The target is a GFA family protein from Halomonas.

Target sequence: MPIVFCHCKTCRKAHAAPFAPTAGVLRENFRWIRGEEKLSSFESSQGKLRHFCSVCGTHLVAERPSQPHVILRVATLDEDPGVKPEAHIWSSHDVSWLEYEDVPIYQEWQPNR

Starting minibinder sequence: GKKYYLANFLFAIIRRGGIFYIVKTEKSDKETAERLKKKLKKNEDEDFNVYLDEKGRLVIEPVKKQ

The two are predicted to dock like this:
Amino acid sequence: MPIVFCHCKTCRKAHAAPFAPTAGVLRENFRWIRGEEKLSSFESSQGKLRHFCSVCGTHLVAERPSQPHVILRVATLDEDPGVKPEAHIWSSHDVSWLEYEDVPIYQEWQPNR
Amino acid sequence: GKKYYLANFLFAIIRRGGIFYIVKTEKSDKETAERLKKKLKKNEDEDFNVYLDEKGRLVIEPVKKQ
């Protein structure tokens, strides 16, 4: 399951994030087990649908219906997918303000909150 | 560890009682079905039956409650 970080504008807008961890999954290997009726969708660009939970807003898959696969929002998995990300894609759409160097790390809330 | 390529499925439960999906990574077997059943019990208020049918397909269904 190849994982890439997509920095395209529609991913950034849909997820309120600088990129989305995504992976292509063949439709034959993907199943909704419960709650498919709770999905809502929108067309974020011509022919591309984004599916999200209408109850909680969580984005789950994007797809072009004619393609043999869905594009999974990998961060929604409750298990380690067992593979590492391969690339950043669409860096031409990246935000200019995000750098991680010298940003403190806290396991939970910042101190003095 | 390098055991993640042995996983036969990945899953997500978006909220307790909400959307639930699986991703098949390899052929399902009886051990995989039991592992999924245990994880669902840990992560859901609802119990699930998880087993392989006669054709080797993974069946996931809620336990009926009265």

Every structure and binding outcome here is computed rather than measured.

The first step changes the binder's L to E at position 10, and predicted binding moves downward. L10, in strand 2, rests against the target's M1, L77 and P81, while the variant cannot be placed reliably on the target. A charged carboxylate probably suits those nonpolar neighbours poorly. The starting design remains the parent, the best design so far and the one the next substitution builds on.

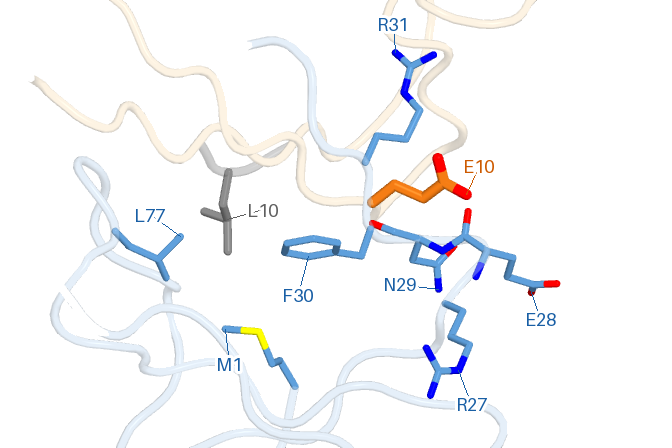
L to E at position 10, laid onto the parent's pose, with the old side chain gray, the new one orange and target residues, including M1 and L77, blue. These views use one predicted model apiece and draw its polar contacts as dashes; only those that persist from model to model count as bonds in the text.

The variant with F to Y at position 20 shows poorer predicted binding and is dropped. F20, in strand 3, pairs its backbone with the target's I33 and R34 and packs against both. Tyrosine adds only a hydroxyl, yet no dependable pose emerges, suggesting that the extra size or polarity is unwelcome.

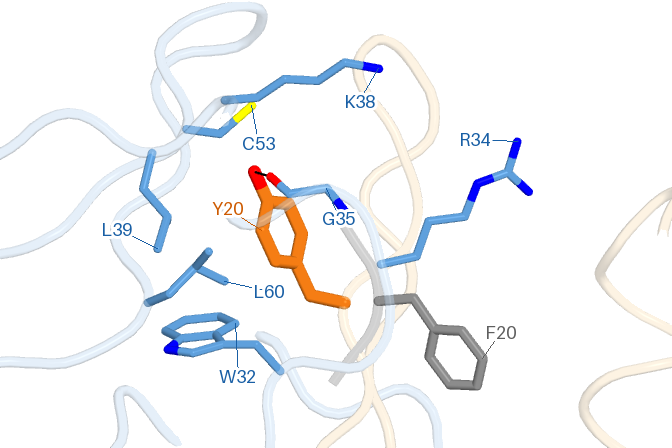
F to Y at position 20, with target residues including W32, R34 and G35.

Substituting P to E at position 62 seems to help predicted binding. P62, in strand 5, has no stable contact with the target, and E62 only grazes the target's I33. Elsewhere, the binder's Y4 and L10 gain packing against target I33 and E79 respectively, and its K39 forms a salt bridge with target D78. Binder L10 loses target M1, binder E44 loses its salt bridge to target R34, and binder L58 loses a backbone hydrogen bond to target R31. Proline fits poorly in strands, so removing it may let the sheet settle differently. E62 is carried forward.

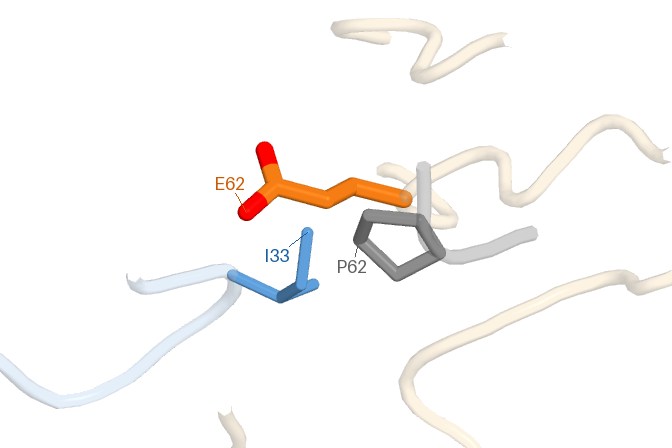
P to E at position 62, with the target's I33.

Changing I to M at position 22 is expected to make the binder inferior to the parent. I22, in strand 3, pairs its backbone with the target's R31 and lies against that residue and I33. Methionine leaves the pose uncertain, perhaps because a flexible side chain supports the strand less well than a beta-branched one. I22 stays.

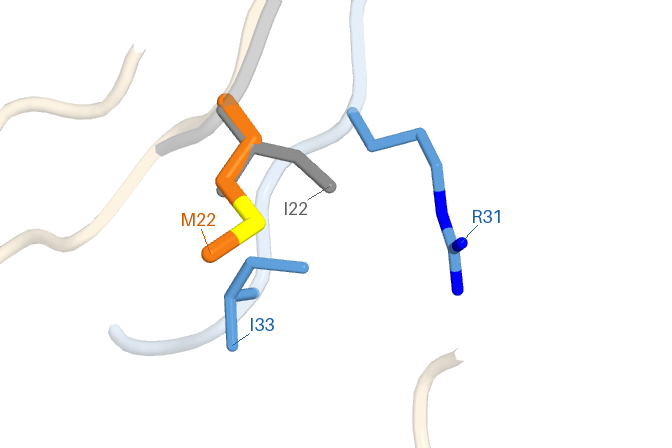
I to M at position 22, with the target's R31 and I33.

The next step retries F to Y at position 20, now alongside E62, and the variant is predicted to bind far more weakly. F20 has the same backbone pairing and packing with the target's I33 and R34 in this parent, and tyrosine again yields no trustworthy pose. It is rejected in both backgrounds.

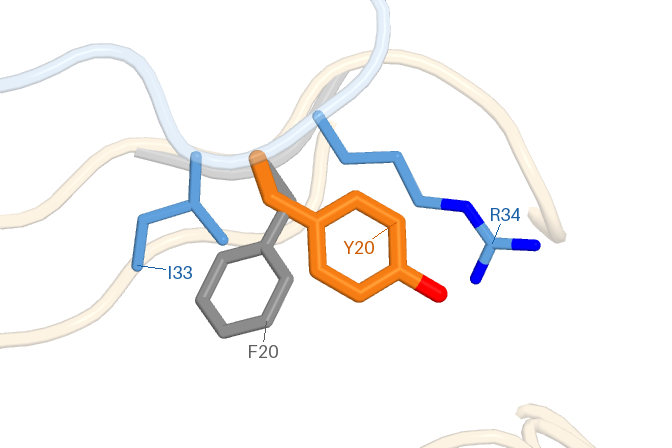
F to Y at position 20, with the target's I33 and R34.

After A to I at position 12, modelled binding moves sharply downward. The small A12 in strand 2 sits against the target's L77, and the variant has no reliable placement. There is probably room for a methyl group and little more, so alanine stays.

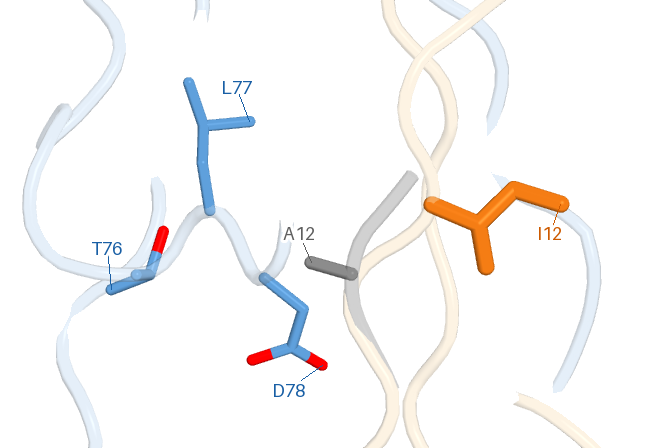
A to I at position 12, with the target's T76, L77 and D78.

The variant with D to F at position 47 shows poorer computed binding. The loop residue D47 forms a salt bridge with the target's R34, whereas phenylalanine finds no lasting partner. The binder's G18 also loses its backbone hydrogen bond to target R34, and its R35 loses a salt bridge to target E79. Binder R16 replaces R15 against target C56, and binder K39 gains a hydrogen bond to the backbone of target D78. These gains apparently fail to cover the lost polar contacts, and D47 is kept.

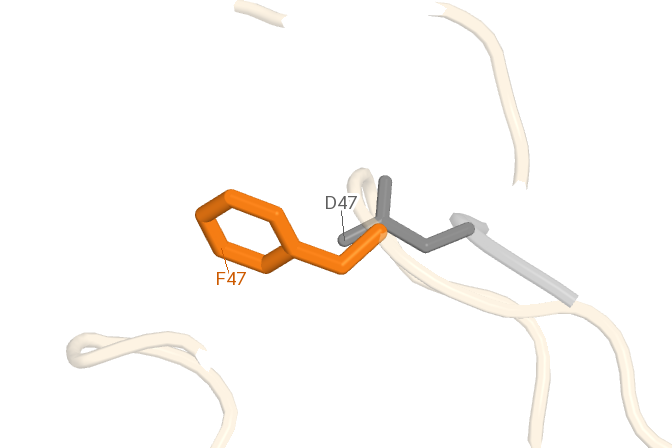
D to F at position 47, with the parent laid onto the variant's pose and no target residue near enough to draw.

Substituting L to N at position 10 seems to hurt predicted binding badly. In this parent, L10 nestles against the target's L77, E79 and P81, while asparagine gives no convincing pose. Since asparagine is neutral, the trouble at this position probably extends beyond charge to the loss of hydrophobic packing. Leucine stays.

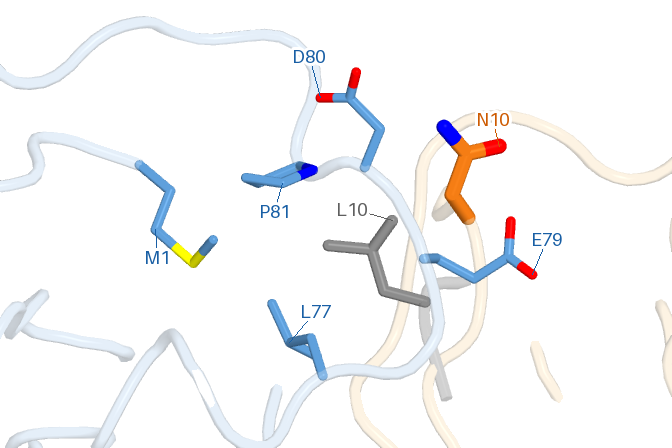
L to N at position 10, laid onto the parent's pose, with target residues including L77, E79 and P81.

Changing K to R at position 24 is expected to leave the binder worse than the parent. K24, in strand 3, meets the target's N29 through backbone pairing and packing. Arginine keeps the charge, but the pose becomes uncertain, and the contacts do not reveal why. The substitution is dropped.

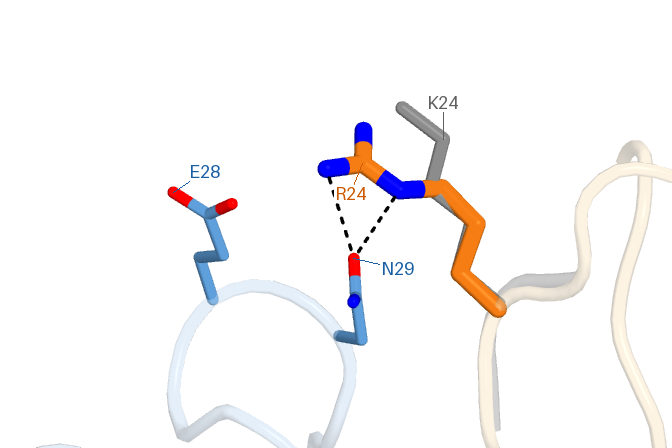
K to R at position 24, with the target's E28 and N29.

With F to H at position 11, the variant is predicted to bind much more weakly. F11, in strand 2, pairs its backbone with the target's D78 and lies across that residue and E79. Histidine offers a smaller, more polar ring and produces no settled pose. Phenylalanine stays, its broad face presumably better at covering the carbon portions of those acidic residues.

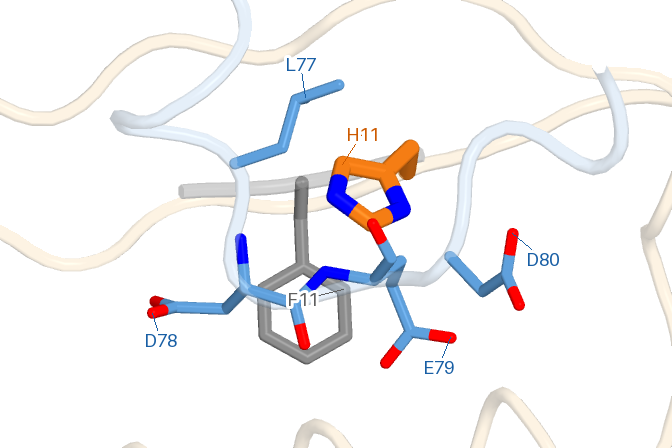
F to H at position 11, laid onto the parent's pose, with the target's L77, D78, E79 and D80.

After F to R at position 11, modelled binding falls steeply. A positive charge might look attractive beside the target's D78 and E79, but the variant cannot be positioned with confidence. Together with histidine, this suggests that nonpolar ring packing matters more here than complementary charge. The parent is unchanged.

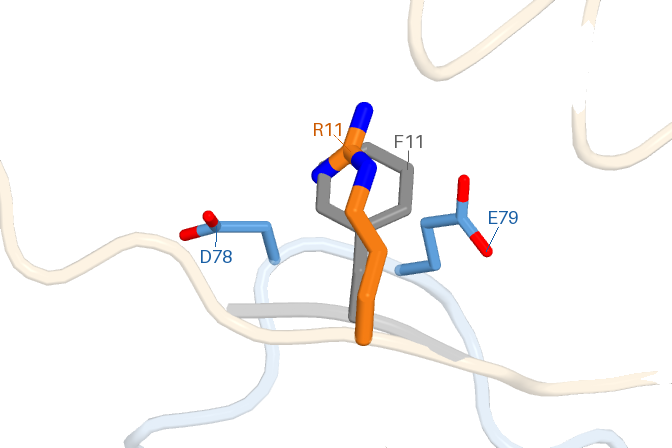
F to R at position 11, with the target's D78 and E79.

The variant with I to L at position 60 shows better predicted binding. I60, in strand 5, touches the target's I33 in the starting design but has no consistent contact in the parent. Leucine restores that packing, although the binder's I22 stops packing against target R31. Branching farther from the backbone may help the side chain reach its hydrophobic partner. L60 joins E62 in the new parent.

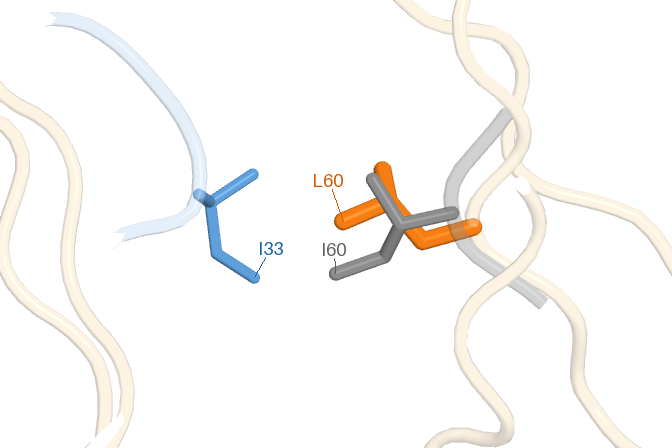
I to L at position 60, with the target's I33.

Substituting T to S at position 32 seems to help predicted binding greatly. Both residues, in helix 1, only brush the target's E79, but the binder's F11 gains a backbone hydrogen bond to that glutamate. Removing a methyl group may give the glutamate room to approach strand 2, which would make the benefit indirect. S32 is carried forward.

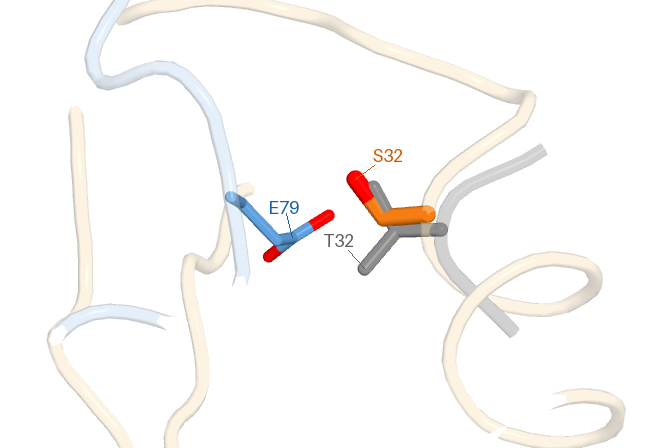
T to S at position 32, with the target's E79.

Changing F to M at position 20 is expected to make the binder far inferior to the parent. Methionine keeps the backbone pairing with the target's I33 and R34 but packs against only I33. The binder's K39 also loses its salt bridge to target D78, while its I22 regains packing against target R31. With tyrosine also faring poorly, the site appears to prefer a plain phenyl ring, and F20 stays.

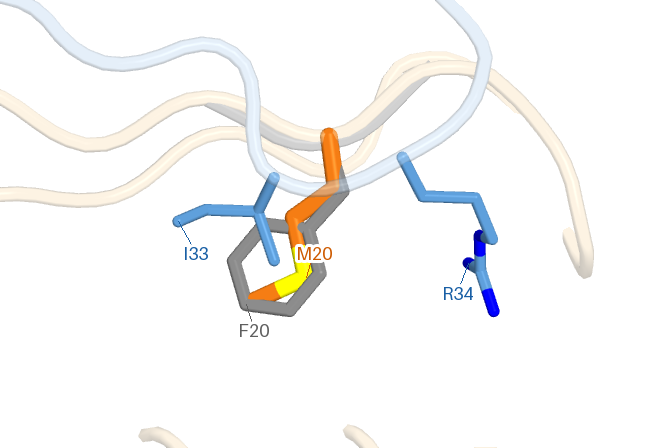
F to M at position 20, with the target's I33 and R34.

With F to L at position 9, the variant is predicted to bind far more weakly. F9, in strand 2, hardly reaches the target's E79, and leucine makes no persistent contact. However, binder F11 loses its backbone hydrogen bond to target E79, and binder L60 comes away from target I33. F9 may therefore brace the binder so that other residues meet the target. It is retained.

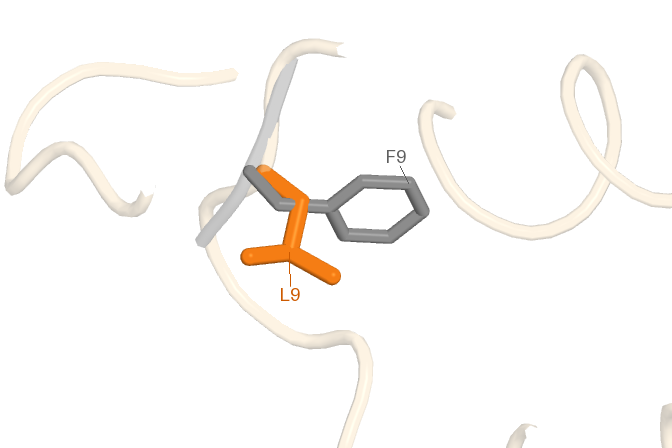
F to L at position 9, with no target residue near enough to draw.

After L to V at position 10, computed binding drops a long way, and the parent stands. Valine still touches the target's L77 and E79 but loses leucine's contact with target P81. Taken with glutamate and asparagine, this suggests that the position needs reach as well as hydrophobicity.

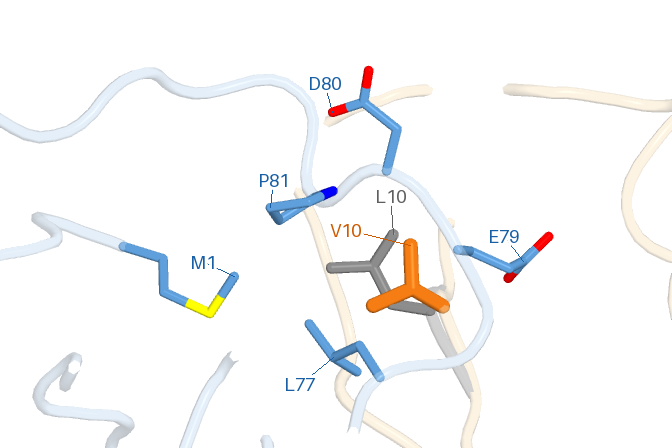
L to V at position 10, with target residues including L77, E79 and P81.

The best design overall carries P to E at position 62, I to L at position 60 and T to S at position 32. It is predicted to bind far better than the start, with a confidently modelled interface.

Final sequence: GKKYYLANFLFAIIRRGGIFYIVKTEKSDKESAERLKKKLKKNEDEDFNVYLDEKGRLVLEEVKKQ

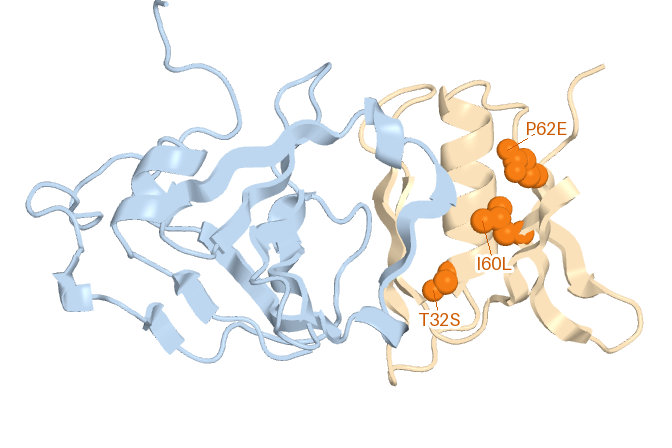
The final complex, with the target pale blue, the binder pale orange and the side chains that differ from the start as orange spheres.

The predictions favor a binder whose strands 2 and 3 form backbone hydrogen bonds with the target, at its D78 and along its N29, R31, I33 and R34. On those strands they favor a long hydrophobic leucine at 10, phenylalanine at 11 and 20, a small alanine at 12, a branched isoleucine at 22 and lysine over arginine at 24. The binder's I14, I19, Y21 and V23 cover a largely hydrophobic patch that includes target F30, W32 and L60, though no step tests them.

Around that core, the predictions favor an acidic residue at binder position 47 facing target R34, and leucine at 60 reaching target I33. Phenylalanine at 9, serine at 32 and glutamate over proline at 62 are also preferred, despite scarcely meeting the target. They argue against polar or shorter side chains at 10, polar or positive ones at 11, added bulk at 12, and even close substitutes for phenylalanine at 20.